# Tuning a minibinder against a mycobacterial phosphatidylethanolamine-binding protein

The target is a phosphatidylethanolamine-binding protein from Mycobacterium, possibly a single domain of it. The site combines a largely nonpolar helical stretch near its N-terminus with several loops and short pieces of strand.

Target sequence: MKLNVVSKIGPGVVALALAGAGGASIANAAPLTISSPAFADGAPIPAQYTCKGADTAPPLTWSAPYGAALVVDDPDAVHGVFVHWIVTGIPFGSGHTADGQTPGGGTVLPNTAGRPAYQGPCPPAGTGTHRYRFTLYQLPNDYQPPAGLAGVQAAQAIAAAATAQAQLIGTFSG

The binder has 66 residues and three helices, and it starts as: SLERFAKSLTDAEFALYIAIMLEFDAYLEERIDALAGSPGKVRTYSSLRKRLQRTVAEVQRYKAEA

Predicted starting complex, target first:
Amino acid sequence: MKLNVVSKIGPGVVALALAGAGGASIANAAPLTISSPAFADGAPIPAQYTCKGADTAPPLTWSAPYGAALVVDDPDAVHGVFVHWIVTGIPFGSGHTADGQTPGGGTVLPNTAGRPAYQGPCPPAGTGTHRYRFTLYQLPNDYQPPAGLAGVQAAQAIAAAATAQAQLIGTFSG
Amino acid sequence: SLERFAKSLTDAEFALYIAIMLEFDAYLEERIDALAGSPGKVRTYSSLRKRLQRTVAEVQRYKAEA
Repeated sequence: MKLNVVSKIGPGVVALALAGAGGASIANAAPLTISSPAFADGAPIPAQYTCKGADTAPPLTWSAPYGAALVVDDPDAVHGVFVHWIVTGIPFGSGHTADGQTPGGGTVLPNTAGRPAYQGPCPPAGTGTHRYRFTLYQLPNDYQPPAGLAGVQAAQAIAAAATAQAQLIGTFSG
Repeated sequence: SLERFAKSLTDAEFALYIAIMLEFDAYLEERIDALAGSPGKVRTYSSLRKRLQRTVAEVQRYKAEA
């Protein structure tokens, strides 16, 4: 396949697809999605991705029709929302990660603990089951939040700039 | 030009363009994964995928200016 073909993928392909496509096809053809091969939406997060194990980032699969950012947070935390992971600069496209990898080779911002890293679920004993929201935010391809933001402030800036979101929820108990 | 192309799209046509490009990007990713034992082919498909992603980003930027 020649590199010139990619630069020519445009007017002709769009015109042909519009001639054959219905409204339902258009709606289905551009979804923002996120999932994990390690847990189903609403299901427990395996211990290896938590403080009860290796505390590595779980594998993710996503499709982003624009640029994206990933924010992982716990809305059930005792002292307000705790942000576990912030990844910005995820490009247009589909992708997947293995254990411990950063989606899209993106930039990791400091989490609520102040570290530019994934911090796995670690809810205190006796606080019940916590939800961990893996939220993929749709953003312009070159979006970066204001410099110097971290944790909740960075997550809030990302959410305010986003034009769409998709969410994968995992659970974990202490 | 990519600018003229992008600015000529209706919102419905633009949504379809993005959907088609996303399907093509997913195909290229799958091919790269399947060809992990063939470094030359992986480099070729990876280069094509980067060009696709850059082209889509430019179309999105121009469409936003319209």

Every structure and binding outcome here is computed, and none is measured. Each round edits the best binder so far, called the parent, and is judged against it.

## Round 1

Does the binder hold the target more tightly after alanine 15 to glutamine and lysine 50 to arginine?

Result: Seemingly yes; predicted binding improves, and both edits carry forward.

The binder's Ala15 grazes target Ile26, whereas the longer Gln15 just reaches target Tyr66. Position 50 has no lasting contact in either form. Such faint contacts do not explain the gain, and neither edit can claim it alone.

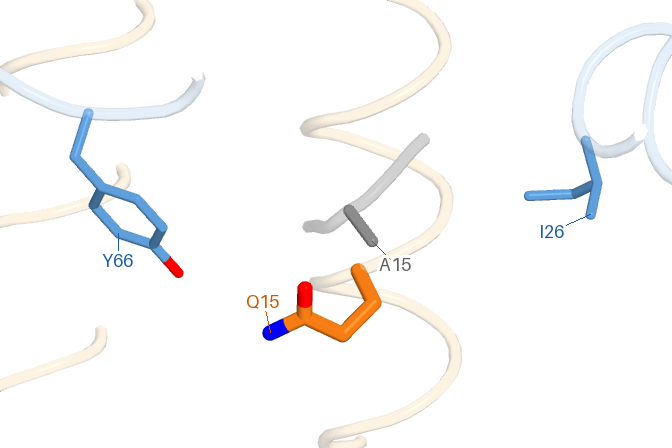
Alanine 15 to glutamine, with the old side chain gray, the new one orange, and target Ile26 and Tyr66 blue. Dashes in these pictures mark polar contacts in a single prediction; the text goes by what most predictions agree on, which may be fewer bonds.

## Round 2

Are aspartate 25 to leucine and aspartate 33 to histidine bad news for binding?

Result: Yes, predicted binding suffers badly.

In the parent, Asp25 rests on target Phe92 and hydrogen-bonds to the backbone of target Ser94, while Asp33 bonds to target His96. The variant cannot be placed reliably. Leucine's side chain cannot hydrogen-bond and histidine lacks aspartate's negative charge, so lost polar pairing is a plausible cause.

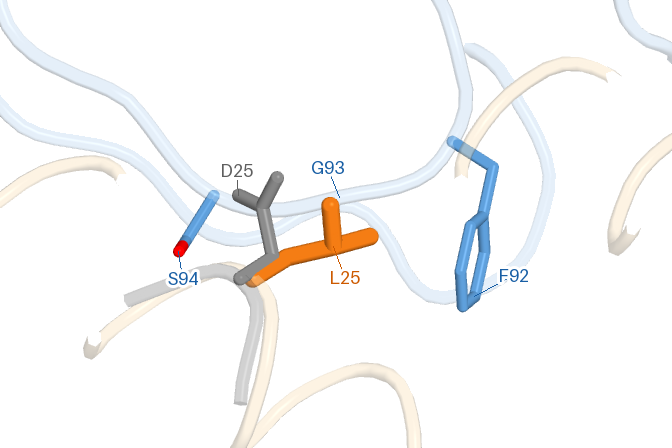
Aspartate 25 to leucine, with target Phe92, Gly93 and Ser94.

## Round 3

Does the binder gain or lose affinity with leucine 22 to histidine and leucine 48 to threonine?

Result: It loses a great deal of predicted affinity.

The binder's Leu22 nestles among target Ala64, Pro65, Phe92 and Gly93. Histidine gives up the first two for target Ala30 and a hydrogen bond to Ser63. On binder helix 3, Thr48 loses leucine's contacts with target Val5 and Val6. The new bond apparently cannot repay the lost nonpolar packing.

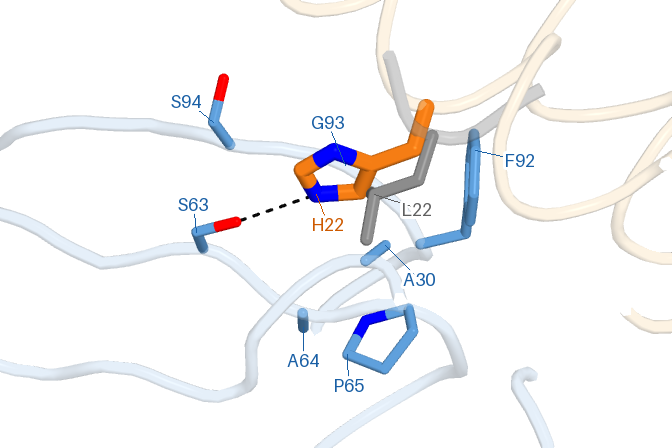
Leucine 22 to histidine, with target Ala30, Ser63, Ala64, Pro65 and Phe92.

## Round 4

Is methionine 21 to glutamine, with arginine 51 to isoleucine, enhancing, neutral or detrimental?

Result: Detrimental to predicted affinity.

The binder's Gln21 meets target Phe92 more fully than methionine does, but Ile51 drops arginine's light contact with target Val6 and Ser7. The binder shifts, losing contacts with target Val6, Pro11 and Leu18. That retreat from the helical stretch may explain the decline.

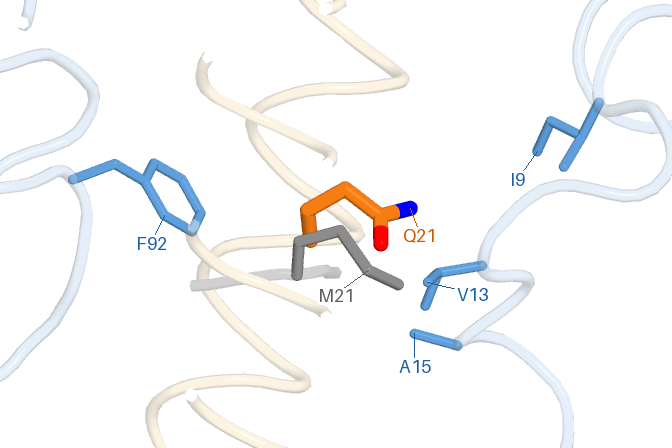
Methionine 21 to glutamine, with target Ile9, Val13 and Phe92.

## Round 5

Do isoleucine 20 to tyrosine and leucine 48 to tyrosine do anything to binding?

Result: Yes, they are predicted to weaken it greatly.

The parent's Ile20 brushes target Leu18, and its Leu48 lies against target Val5 and Val6. Bulky rings with polar tips may fit these nonpolar spots poorly, but the variant has no trustworthy placement to confirm this.

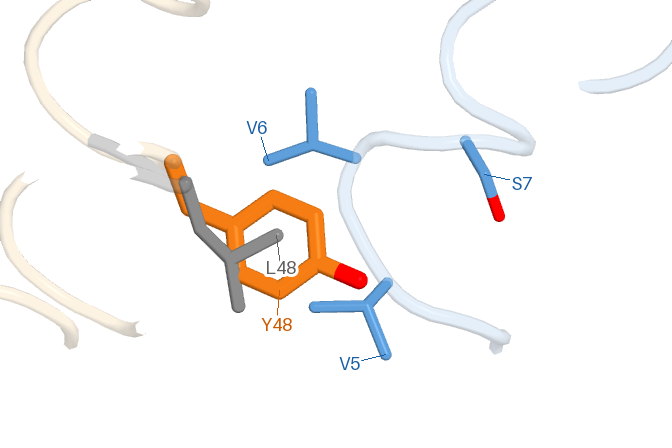
Leucine 48 to tyrosine, with the variant laid onto the parent's pose beside target Val5, Val6 and Ser7.

## Round 6

What is the expected outcome of glutamate 23 to leucine and leucine 48 to aspartate?

Result: Probably diminished binding, according to the prediction.

Binder position 23 has no steady partner before or after. Asp48 only skims target Val6 and Ser7, where leucine presses on Val5 and Val6. A charge beside valines is probably unfavorable, and a new hydrogen bond from binder Glu29 to target Ser94 does not rescue the pair.

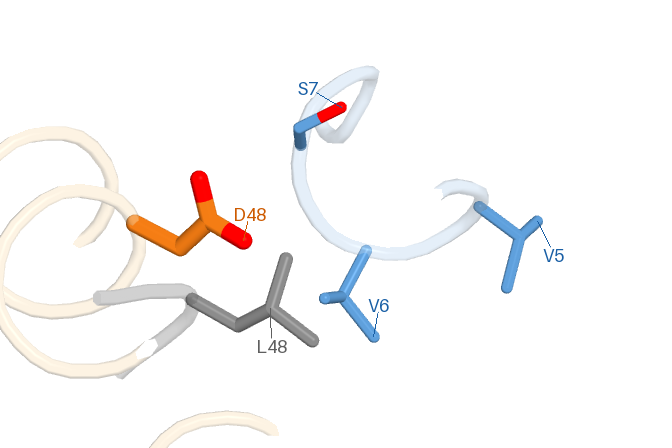
Leucine 48 to aspartate, with target Val5, Val6 and Ser7.

## Round 7

Do isoleucine 20 to threonine and arginine 49 to phenylalanine tighten the binder's hold?

Result: Seemingly not; its modelled grip loosens.

The binder's Arg49 hydrogen-bonds to the backbone of target Ser94, which phenylalanine merely grazes. Thr20 loses isoleucine's slight contact with target Leu18, and the binder shifts. The missing bond may matter, even though binder Glu29 gains one to Ser94.

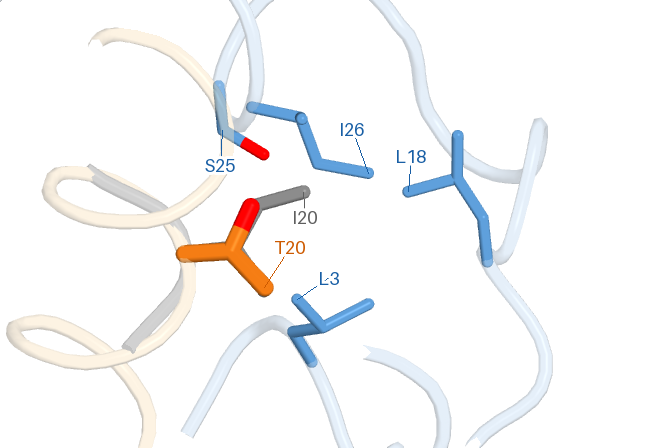
Isoleucine 20 to threonine, with target Leu3, Leu18, Ser25 and Ile26.

## Round 8

Are serine 46 to alanine and arginine 49 to lysine bad news for binding?

Result: No, good news: predicted binding rises sharply, and both edits join the parent.

The binder's Lys49 keeps arginine's bond to the backbone of target Ser94, while position 46 still has no steady contact. On binder helix 2, Asp25 now also lies against target Gly93, and Glu29 and Asp33 against target His96, although binder Leu48 leaves target Val6. Lysine's slimmer tip may let this region settle closer, or alanine may stabilize helix 3; the two effects cannot be separated.

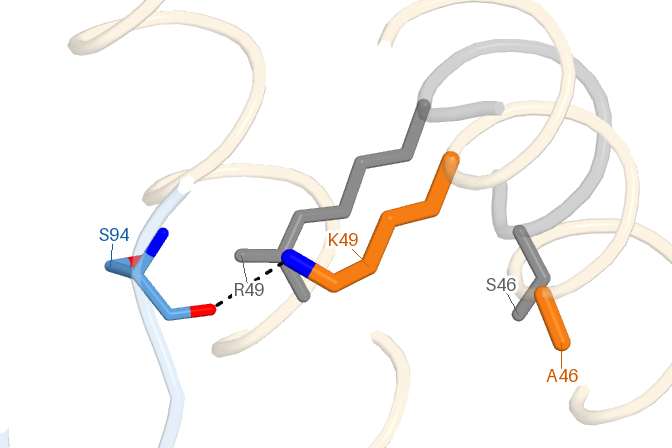
Arginine 49 to lysine and serine 46 to alanine, with target Ser94.

## Round 9

Is affinity gained or lost with methionine 21 to isoleucine and leucine 52 to alanine?

Result: The binder loses predicted affinity.

Binder position 21 trades target Ile9 for Val13 and Phe92, and the short Ala52 loses leucine's contact with target Val6. The binder moves, breaking a hydrogen bond that the parent's Gln15 now makes to target Tyr66. Less support along the target's helix may drive the movement.

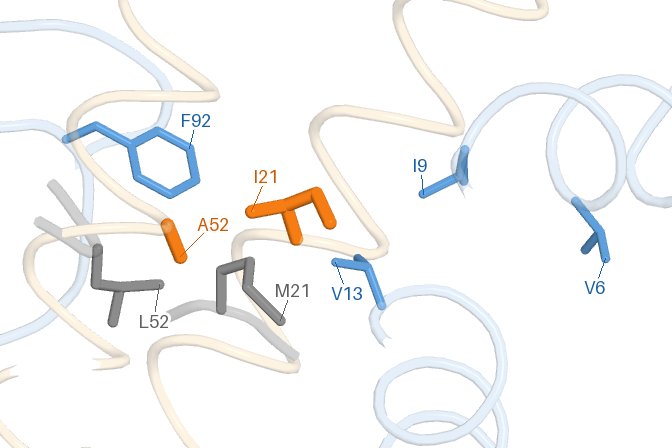
Methionine 21 to isoleucine and leucine 52 to alanine, with target Val6, Ile9, Val13 and Phe92.

## Round 10

Is leucine 16 to alanine, with leucine 48 to isoleucine, enhancing, neutral or detrimental?

Result: Neutral in the prediction, so the parent stays.

Binder position 16 keeps target Ile26 but releases Leu18. Position 48 exchanges packing on target Met1 for a light touch on Val6. Both spots seem to tolerate these nonpolar replacements.

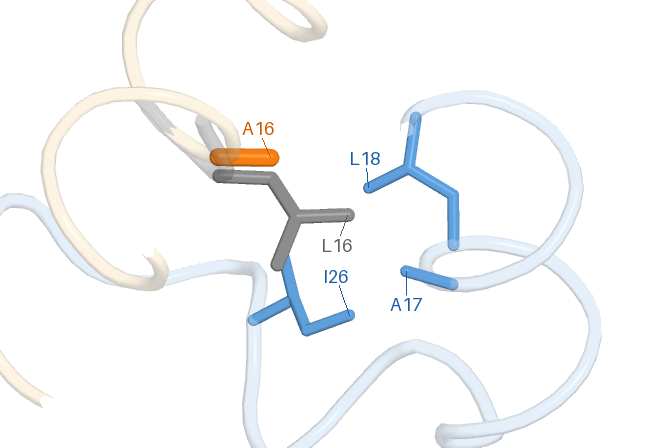
Leucine 16 to alanine, with target Ala17, Leu18 and Ile26.

## Round 11

Do isoleucine 18 to alanine and arginine 51 to glutamate affect binding at all?

Result: Yes, they weaken computed binding severely.

The parent's Arg51 now lies along target Leu3 and Val6 and bonds to the Leu3 backbone. Glutamate, unable to donate that bond, hardly reaches Leu3. The binder's Ala18 keeps only a trace of isoleucine's packing on target Pro65. Either loss could be costly.

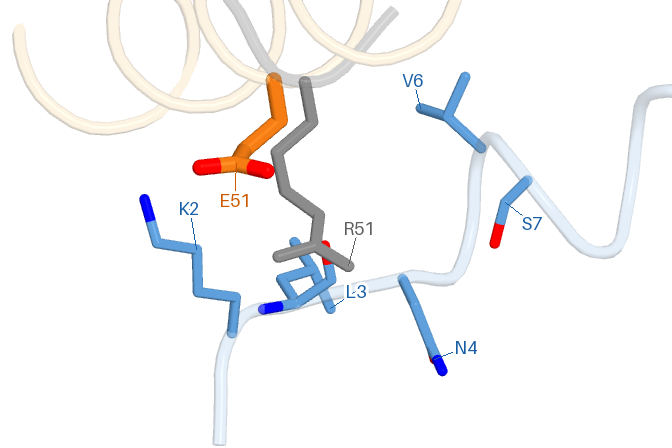
Arginine 51 to glutamate, with target Lys2, Leu3 and Val6.

## Round 12

What should we expect from arginine 51 to glutamine and glutamine 60 to valine?

Result: Greatly diminished binding is predicted.

The binder's Gln60 rests on target Tyr66 and bridges two target loops, hydrogen-bonding to Asn141 and the Pro65 backbone. Valine keeps only the Tyr66 contact. Binder Gln51 loses the bond to target Leu3 and just brushes Val6. Helix 3 thus appears to lose two separate anchors.

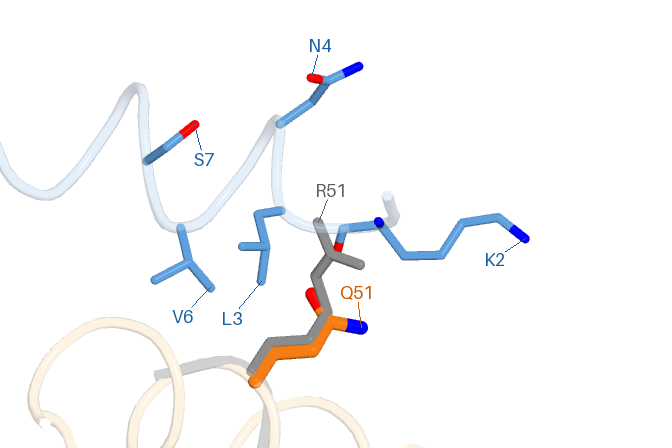
Arginine 51 to glutamine, with target Leu3, Asn4 and Val6.

## Round 13

Does the binder hold on more tightly with leucine 22 to glycine and arginine 51 to isoleucine?

Result: Seemingly not; its predicted grip loosens drastically.

Without a side chain, binder Gly22 vacates leucine's niche between target Pro65 and Phe92, and it may also destabilize helix 2. Ile51 loses arginine's hold on target Leu3 and Val6. The binder shifts, probably because both patches lose support together.

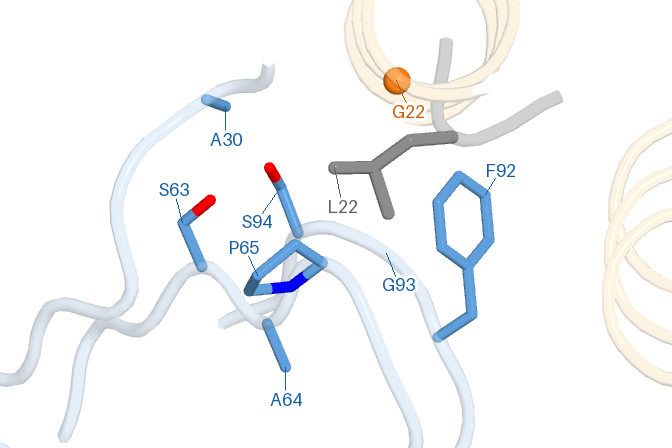
Leucine 22 to glycine, with target Ala64, Pro65, Phe92 and Gly93.

## Round 14

Are isoleucine 20 to lysine and glutamine 60 to phenylalanine bad news for binding?

Result: Yes, modelled binding suffers heavily.

The binder's Phe60 meets target Tyr66 and Phe92 but forfeits glutamine's hydrogen bonds. Lys20 gives up isoleucine's packing on target Ala17, only grazing Ala24, and the binder moves. Added aromatic contact seemingly cannot offset these losses.

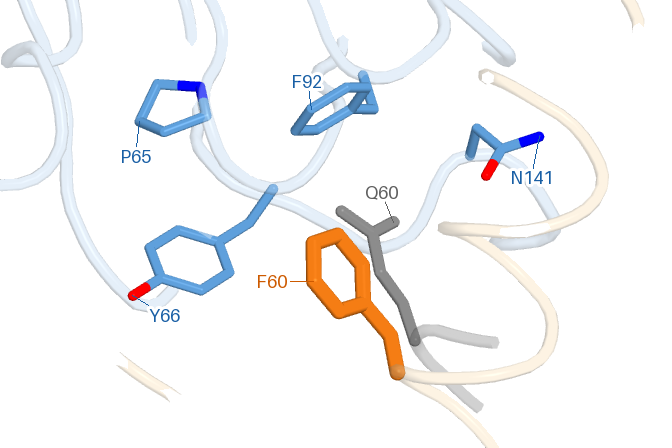
Glutamine 60 to phenylalanine, with target Pro65, Tyr66, Phe92 and Asn141.

## Round 15

Does the binder gain or lose affinity with phenylalanine 5 to leucine and glutamate 13 to glutamine?

Result: Neither; predicted affinity is roughly conserved, and the parent stays.

As the binder repositions, its residue 5, on helix 1, moves from target Gly10, Pro11 and Val14 to target Gly12, Ala15 and Leu16. Binder Gln13 bonds to the target backbone at Leu18 and Ala19, where glutamate leans on Leu18. This stretch may accept more than one arrangement.

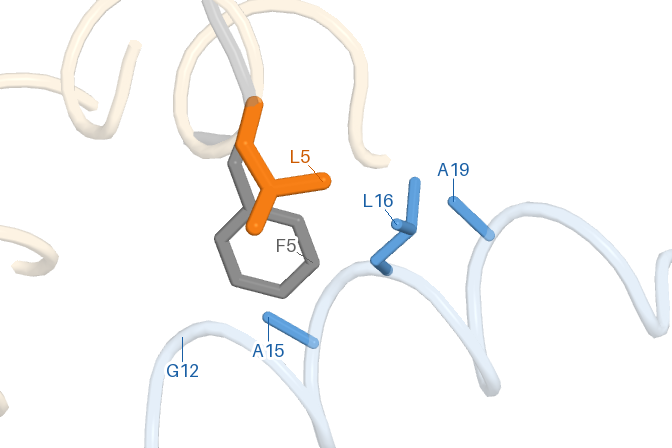
Phenylalanine 5 to leucine, with the parent laid onto the new pose beside target Gly12, Ala15 and Leu16.

## Round 16

Is leucine 16 to valine, with methionine 21 to serine, enhancing, neutral or detrimental?

Result: Neutral for computed affinity, and neither edit is kept.

The binder's Val16 retains target Ile26 but not Leu18, and Ser21 contacts target Phe92 instead of Ile9. Methionine thus looks dispensable, which suggests that the partner edits may have contributed to the declines in rounds 4 and 9.

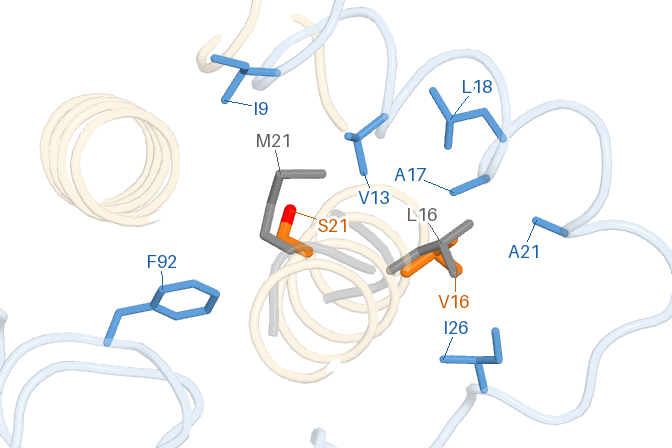
Leucine 16 to valine and methionine 21 to serine, with target Ile9, Leu18, Ile26 and Phe92.

## Round 17

Do glutamate 29 to isoleucine and alanine 57 to leucine do anything to binding?

Result: Yes, they are predicted to weaken it sharply.

The binder's Ile29 covers target Ser94, Gly95 and His96 but lacks glutamate's hydrogen bond to His96. Leu57 meets target Asn141, as alanine does. The lost bond, or extra bulk beside that polar asparagine, could be responsible.

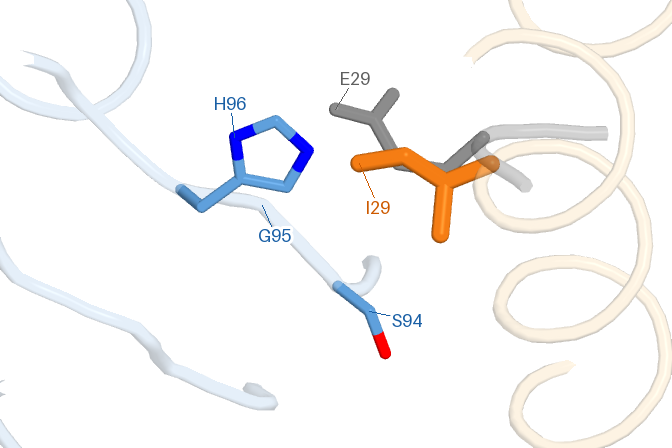
Glutamate 29 to isoleucine, with target Ser94, Gly95 and His96.

## Round 18

What is the expected outcome of isoleucine 20 to asparagine and glutamine 60 to leucine?

Result: Binding is expected to be much diminished.

The variant's placement is too uncertain to read contacts from. Binder Leu60 cannot reproduce glutamine's bonds to target Pro65 and Asn141, and polar Asn20 probably suits target Ala17 less well than isoleucine does.

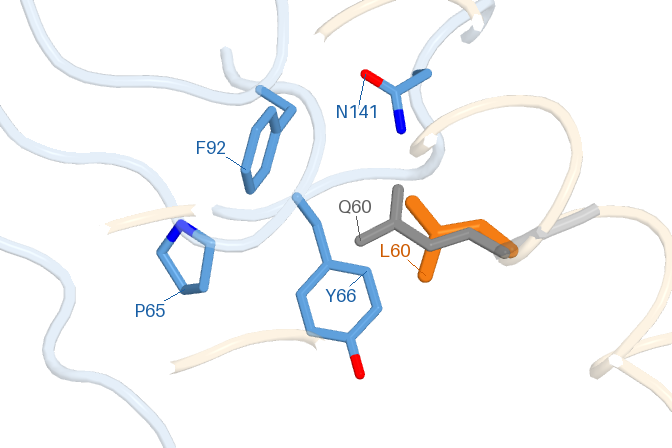
Glutamine 60 to leucine, with the variant laid onto the parent's pose beside target Pro65, Tyr66 and Asn141.

## Round 19

Do alanine 12 to leucine and leucine 52 to phenylalanine tighten the binder's hold?

Result: Seemingly not; its predicted grip loosens.

The binder's Leu12 loses alanine's faint touch on target Ile26. Position 52 switches from target Val6 to Phe92, and binder Phe24 leaves target Ile9. Both shrinking and enlarging Leu52 cost its Val6 contact, suggesting that leucine's size suits this spot.

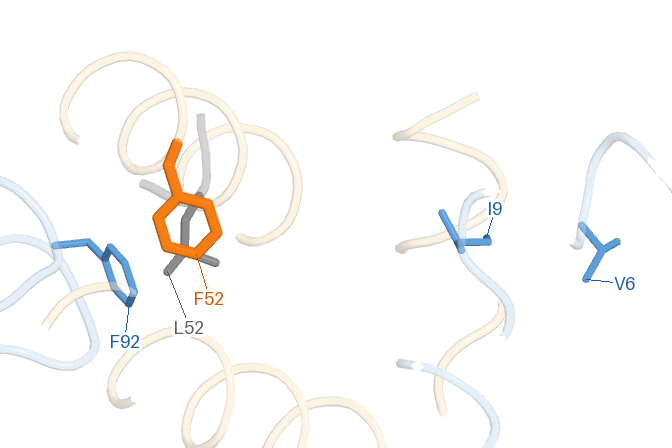
Leucine 52 to phenylalanine, with target Val6, Ile9 and Phe92.

## What this target wants from a binder

The best design comes from round 8 and is predicted to bind far better than the start. It carries alanine 15 to glutamine, serine 46 to alanine, arginine 49 to lysine and lysine 50 to arginine.

Final sequence: SLERFAKSLTDAEFQLYIAIMLEFDAYLEERIDALAGSPGKVRTYASLKRRLQRTVAEVQRYKAEA

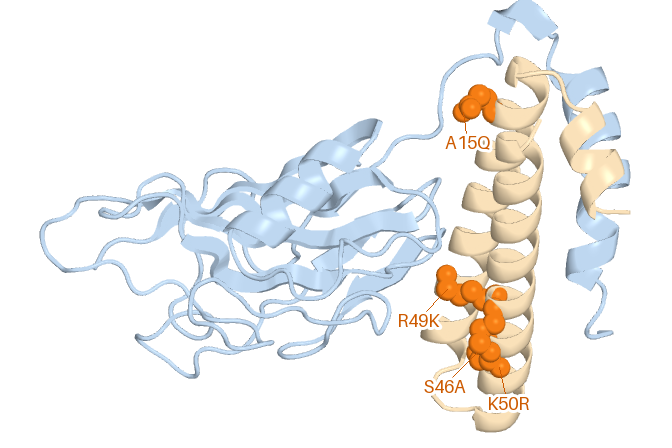
The final complex, with the target pale blue, the binder pale orange and side chains that differ from the start as orange spheres.

Because every edit comes paired, lessons about single positions remain inferences. The predictions favor polar partners for target Ser94 and His96: the binder's acidic Asp25, Glu29 and Asp33, plus Lys49 accompanied by Ala46. They also favor binder Arg51 against the target's Leu3 backbone, and binder Gln60 bridging target Pro65 and Asn141.

For packing, they favor medium-sized aliphatic side chains on the binder: Ile18 and Leu22 around target Pro65, Ile20 against target Ala17, and Leu48 and Leu52 near the target's N-terminus. Binder positions 5, 13, 16 and 21 allow some variation, and position 48 accepts isoleucine.

The predictions argue against replacing the hydrogen-bonding anchors with nonpolar side chains, putting polar or aromatic groups in the aliphatic positions, or trimming those positions to alanine or glycine.